Changes to a nanobody against a Bacillota glyoxalase superfamily protein

The starting design is a 126-residue nanobody that lays its three CDRs and part of its framework across a Glyoxalase/Bleomycin resistance protein/Dioxygenase superfamily protein from Bacillota. Every structure and outcome here is computed, and none is measured.

Target sequence: MLFQRIDTVFVLVPHLETAKGWYTKVLELPVLFEDVTNNRIVLKLGETPLTLWKTDTTYESNRPPHFNFFSEDIETAHSHLRNKGVTVEAIETYDSMSSFVFYDPFGNKLEVCSF

Starting nanobody: EVQLVESGGGLVQPGGSLRLSCAASGFTFDEYAMYWVRQAPGKGLEWVATIYANGDDTYYVDSVKGRFTISRDNAKKSLYLQMNSLRAEDTAVYYCARIAKSGDSSSSSQVNGFYRGQGTLVTVSS

This is the structural model for those sequences.
């Protein structure tokens, strides 16, 4: 098999230092390493890291999430984010899967699921 | 209907100050994080600042940190941007914005997943 795994997921951000602060403090994702020369900071997230990538992209929040987080305790994840002031949507349950959408400070749409 | 109306733009010299205002209506203002975004002539939208619903947590693009202050008055349903030490590169149309959540109805005021107003022009020139 030529393609063996997803190596990372990217989140496009307008400013790396601000993004690092929020993702490490609010989502509690530790920094694995910083490659600021190439506009990237890699965060630890289970087996597949999350990479913050600075770009001068058009500012958009209406794209579907490219990936989702898994949480065994979606109610606690939801309350944690809401208590930190994060814009969250209601938890929805469909066919024994629960999920909710939240937004980072730049308007990136992200998702948590549980099953 | 969600409405956002920006005001306070104008022509100022470099080093000057302006205060932008945004009047919000049609939604429960104190439940939403609010945004300032800007668009320089011929360029895409740039995120400037975010303030969370309770007004305690603020985030800024690096180029405006220490010069711009985002604030809100939830009782007046108003968002503000105090801009000090203005530079030529701050010239742009400034928009007050709110996330359009997944369940929100489509509206002509939505752009790229945000509700925003018509904007207010800030020109920084000698």
């Amino acid at each position: 098999m030529l393609f063996q795994r997803i190596d990372t997921v990217f989140v496009l951000v307008p400013h790396l230092e601000t993004a690092k602060g929020w993702y490490t403090k609010v989502l509690e994702l530790p920094v694995l390493f910083e490659d600021v020369t190439n506009n990237r900071i890699v965060l630890k997230l289970g087996e597949t890291p999350l990479t913050l990538w600075k770009t001068d992209t058009t500012y958009e929040s209406n794209r579907p999430p490219h990936f989702n987080f898994f949480s065994e305790d979606i109610e606690t994840a939801h309350s944690h984010l809401r208590n930190k002031g994060v814009t969250v949507e209601a938890i929805e349950t469909y066919d024994s899967m629960s999920s909710f959408v939240f937004y980072d400070p730049f308007g990136n749409k992200l998702e948590v699921c549980s099953f | 209907e969600v409405q956002l109306v920006e005001s306070g733009g104008g022509l100022v010299q470099p080093g000057g100050s302006l205060r932008l205002s945004c009047a919000a209506s049609g939604f429960t203002f104190d439940e939403y994080a609010m945004y300032w975004v800007r668009q320089a002539p011929g360029k895409g939208l740039e995120w400037v600042a975010t303030i969370y619903a309770n007004g305690d947590d603020t985030y800024y693009v690096d180029s405006v940190k220490g010069r711009f202050t985002i604030s809100r008055d939830n009782a007046k349903k108003s968002l503000y941007l105090q801009m000090n030490s203005l530079r030529a590169e701050d010239t742009a149309v400034y928009y007050c914005a709110r996330i359009a959540k997944s369940g929100d109805s489509s509206s002509s005021s939505q752009v790229n997943g945000f509700y925003r107003g018509q904007g207010t022009l800030v020109t920084v020139s000698s």

Numbering is sequential along each chain and follows no antibody scheme. The binder's Tyr35, Trp47, Thr50 and Tyr59 gather around the target's Pro105–Phe106 loop, while its Tyr52 hydrogen-bonds to target Trp22. CDR3 reaches target Tyr103, Glu89 and the Tyr59–Ser61 loop. This design is the current lead at the outset.

1. If we introduce I99G, the prediction is roughly steady binding. Ile99 in CDR3 rests against target Tyr103 and Gly107, whereas glycine makes no lasting contact. Binder Tyr52 and Lys101 lose hydrogen bonds, but framework Leu45 gains backbone bonds to target Thr58 and Tyr59, which may compensate. The current lead keeps Ile99.

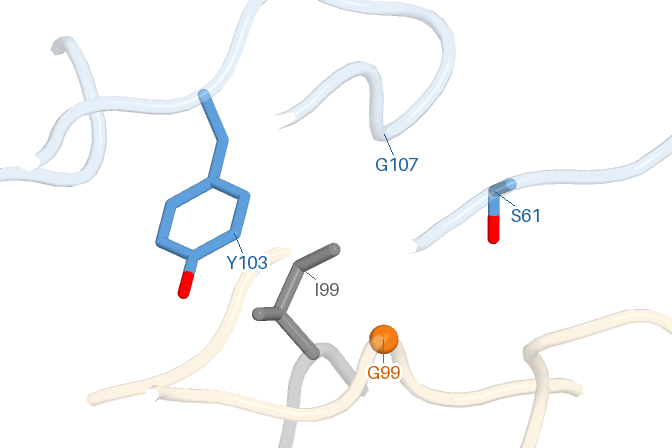
I99G near target Ser61, Tyr103 and Gly107, with the old side chain in gray, the new in orange and target residues in blue. Here and below, any dashes link polar atoms that lie close in one sampled model; the text follows the consensus of the predictions, so the two can differ.

2. The modeled complex suggests that K101D loosens binding relative to the current lead. Lys101 in CDR3 hydrogen-bonds to the backbone of target Val88 and lies along Glu89. Aspartate cannot donate that bond and brings a negative charge close to the glutamate, both plausible penalties. Lys101 stays.

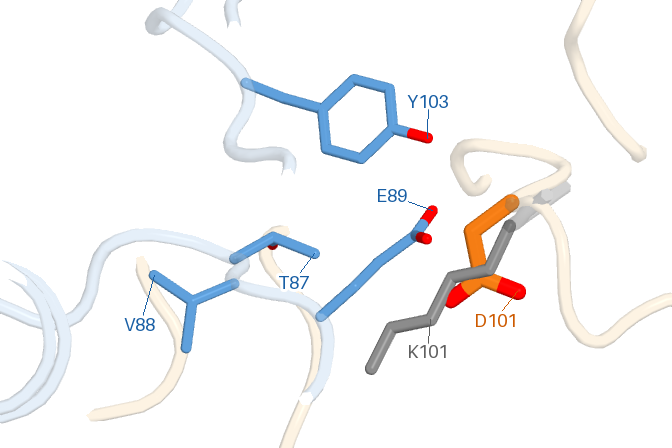
K101D with target Val88, Glu89 and Tyr103.

3. In this model, G113S appears to leave the binder worse at binding the target. The backbone of Gly113 in CDR3 hydrogen-bonds to target Ser61, which serine only grazes. Neighboring binder Asn112 also loses its bond to the backbone of target Tyr59. This stretch may need glycine's flexibility, and the change is dropped.

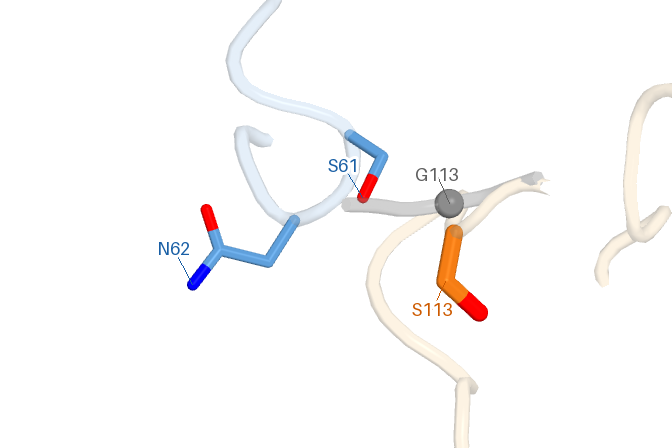
G113S beside target Ser61 and Asn62.

4. Should the binder carry I99P, its predicted affinity falls sharply. Proline still meets target Tyr103 but leaves Gly107, and binder Asn112 and Phe114 both lose contacts with target Tyr59. Its ring restricts the backbone and removes an amide hydrogen, which may disturb CDR3 well beyond this position. Ile99 stays.

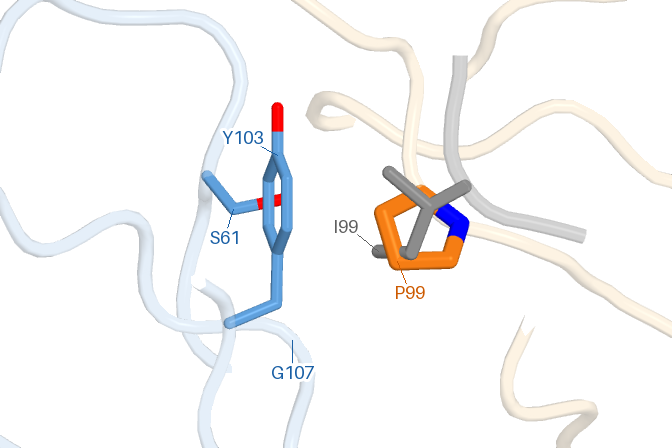
I99P with target Ser61, Tyr103 and Gly107.

5. If we introduce K101R, we see much looser binding in the model. Arginine keeps the positive charge and the contact with target Glu89 but loses the bond to the Val88 backbone. A new bond from binder Ser102 to target Lys109 does not rescue the mutant. Lysine's reach and shape seem to matter beyond its charge, and it is retained.

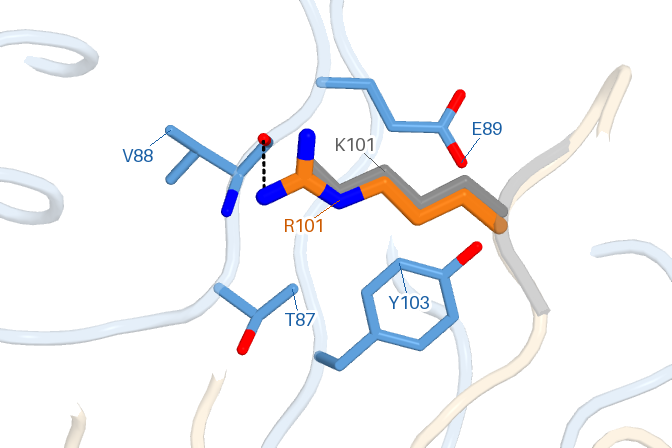
K101R near target Thr87, Val88 and Glu89.

6. The modeled complex suggests that I99L weakens binding compared with the current lead. Leucine touches target Tyr103 and Gly107 as isoleucine does, yet binder Tyr35 parts from target Phe106 and binder Asn112 loses its bond to target Tyr59. Moving the side chain's branch outward may nudge its neighbors. The change is dropped.

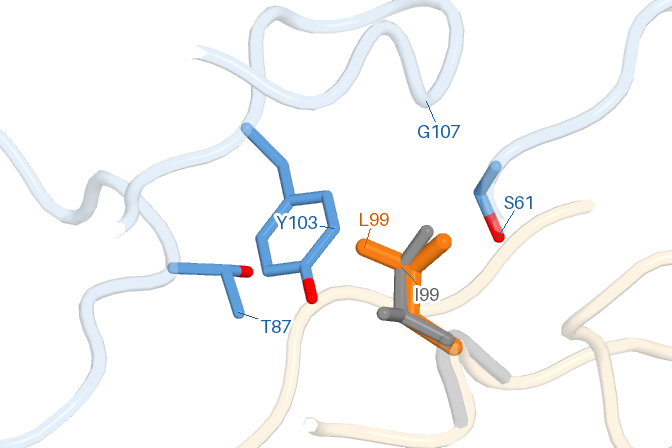
I99L with target Thr87, Tyr103 and Gly107.

7. In this model, Y52W appears to make the nanobody a poorer binder. Tyr52 in CDR2 bonds to target Trp22 and lies along Lys84, Gly85 and Val86. Tryptophan trades these for nonpolar contact with target Trp22 and Pro105, suggesting that a larger ring fits poorly against the Gly85 loop. The current lead is unchanged.

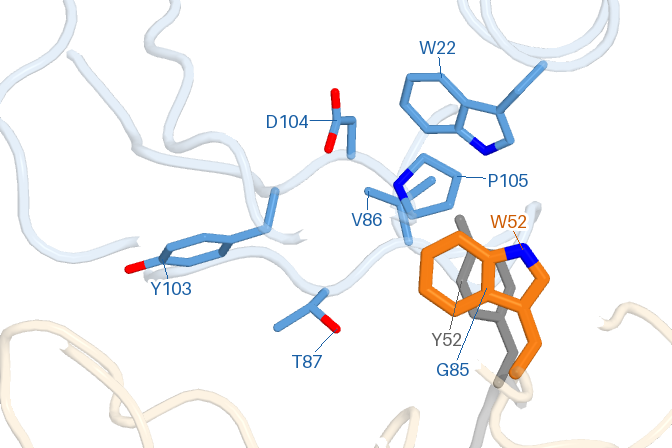
Y52W among target Trp22, Gly85, Val86 and Pro105.

8. Should the binder carry A33I, its affinity is expected to fall steeply. Ala33 in CDR1 only brushes target Thr87. The mutant cannot be placed reliably on the target, so no contacts explain the loss, though crowding is one possibility. Ala33 stays.

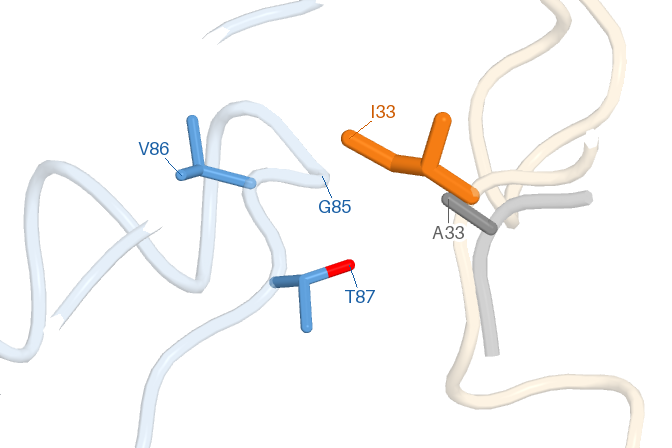
A33I with target Gly85, Val86 and Thr87.

9. If we introduce S102H, the computed result is looser binding. Ser102 in CDR3 hydrogen-bonds to target Glu89 through both its backbone and its hydroxyl, while histidine keeps only the backbone bond. The short hydroxyl seems better placed to meet the carboxylate, and serine is retained.

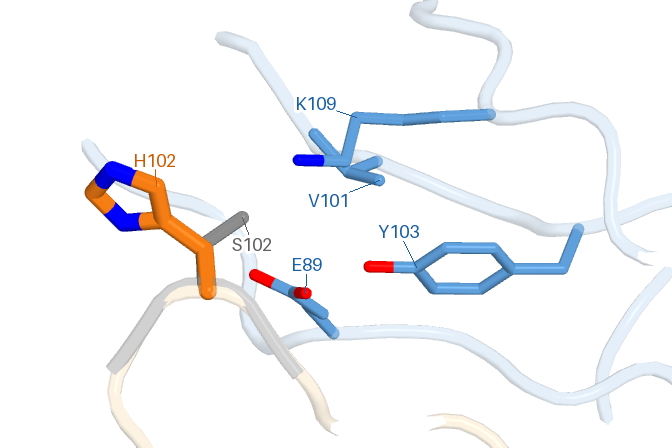
S102H near target Glu89, Tyr103 and Lys109.

10. The modeled complex suggests that Y52L tightens binding relative to the current lead. Leucine gives up the bond to target Trp22 and touches only Gly85. Around it, binder Ala53 gains a backbone-to-backbone bond with that glycine, while binder Tyr32 and the Ala33 backbone engage target Thr87. The smaller side chain probably lets CDR1 and CDR2 settle against this loop. This mutant becomes the current lead.

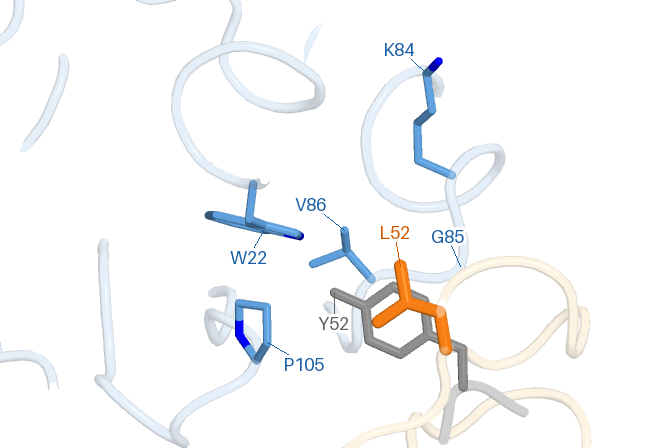
Y52L with target Trp22, Lys84, Gly85 and Val86.

11. In this model, I99V appears to leave the binder better at binding the target. In the current lead, Ile99 touches only target Tyr103. Valine meets Thr87 as well, and binder Tyr35 reaches target Gly107, although binder Ser102 and Gly113 lose bonds to target Lys109 and Ser61, respectively. A compact side chain branched near the backbone may fit best here. Val99 joins Leu52 in the current lead.

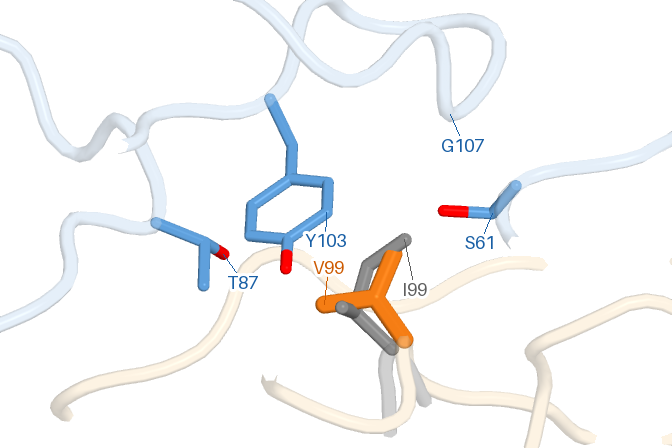
I99V among target Thr87, Tyr103 and Gly107.

12. Should the binder carry L52Y, its predicted affinity falls. Restoring tyrosine recovers the bond to target Trp22 and adds contact with Val86 and Pro105, but binder Ala53 loses its hold on target Gly85. That backbone pairing seems worth more than the ring's extra contacts. Leu52 stays.

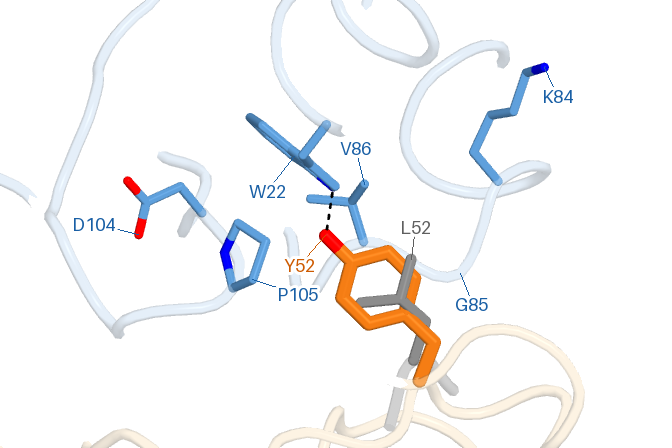
L52Y with target Trp22, Gly85, Val86 and Pro105.

13. If we introduce T50Y, we see tighter binding in the model. Thr50 in CDR2 touches target Pro105 and bonds to its backbone. Tyrosine still touches the proline and also reaches target Trp22, lying against it and hydrogen-bonding to it. Binder Trp47 now bonds to the Pro105 backbone, though binder Tyr35 and Val37 shed contacts. An aromatic ring with a polar tip plausibly suits this tryptophan and proline surface. Tyr50 is carried forward.

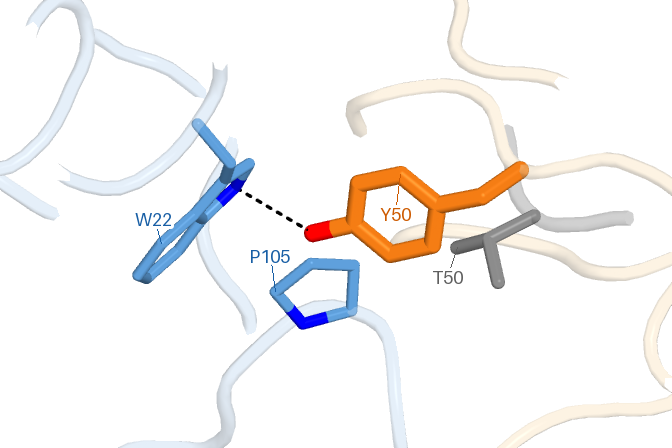
T50Y beside target Trp22 and Pro105.

14. The modeled complex suggests that A53W greatly loosens binding versus the current lead. Like Ala53 in CDR2, tryptophan touches target Gly85 and pairs with its backbone. It also leans on target Arg82 and bonds to that backbone, but binder Glu31 loses its salt bridge to the arginine and binder Leu52 parts from target Val86. The bulky ring may displace more than it contributes. Ala53 stays.

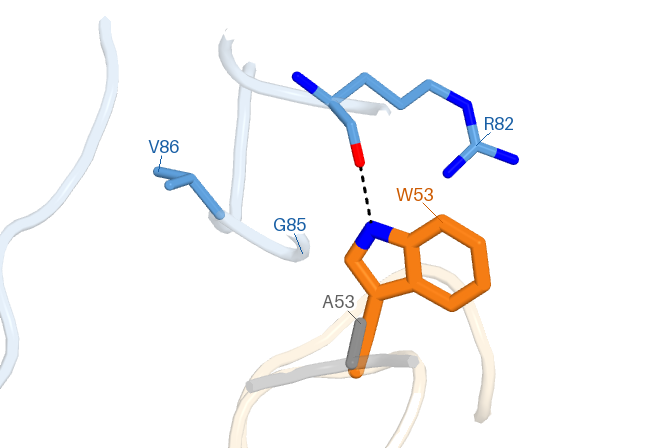
A53W with target Arg82, Gly85 and Val86.

15. In this model, A53G appears to leave binding about where it is. Glycine loses alanine's nonpolar contact with target Gly85 but keeps the backbone bond, suggesting that the methyl group matters little. Binder Asn54 gains a bond to the backbone of target Lys84, while binder Val99 leaves target Thr87. The current lead keeps Ala53.

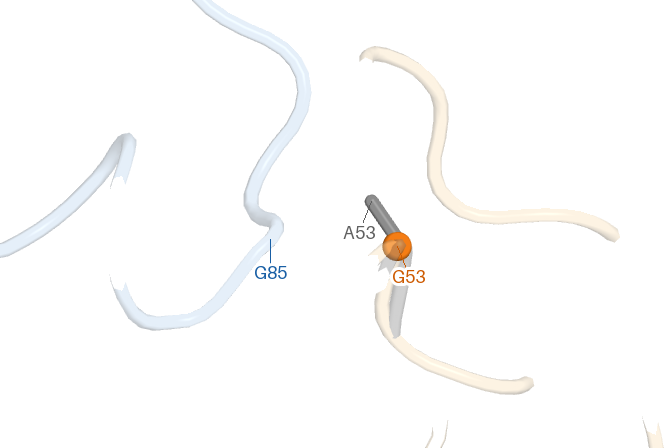
A53G beside target Gly85.

The best design overall is mutant 13, carrying T50Y+Y52L+I99V. It is predicted to bind far better than the starting design, and its interface is modeled with confidence.

Final sequence: EVQLVESGGGLVQPGGSLRLSCAASGFTFDEYAMYWVRQAPGKGLEWVAYILANGDDTYYVDSVKGRFTISRDNAKKSLYLQMNSLRAEDTAVYYCARVAKSGDSSSSSQVNGFYRGQGTLVTVSS

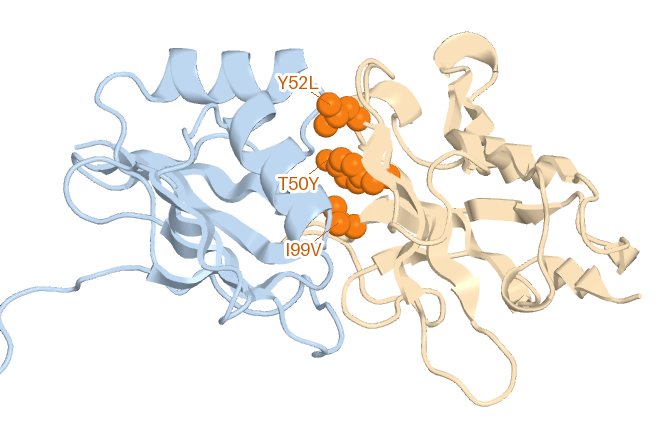
The whole final complex, with the target in pale blue, the binder in pale orange and the side chains of T50Y+Y52L+I99V as orange spheres.

The predictions favor a binder that covers target Trp22 and Pro105 with aromatic side chains and brings its own backbone close to the target's Gly85–Thr87 loop. In the binder, that means tyrosine at 50 alongside Tyr35, Trp47 and Tyr59, leucine in preference to a ring at 52, and small residues at 33 and 53. In CDR3 they favor compact valine at 99 against target Thr87 and Tyr103, lysine at 101 for the Val88 backbone, serine at 102 for Glu89, and glycine at 113 beside Ser61.

They disfavor bulk at binder positions 33, 52 and 53, proline or leucine at 99, aspartate or arginine at 101, histidine at 102 and serine at 113. On this target, extra side-chain contact is expected to be a poor trade when it costs the backbone pairing with Gly85 or the salt bridge to Arg82.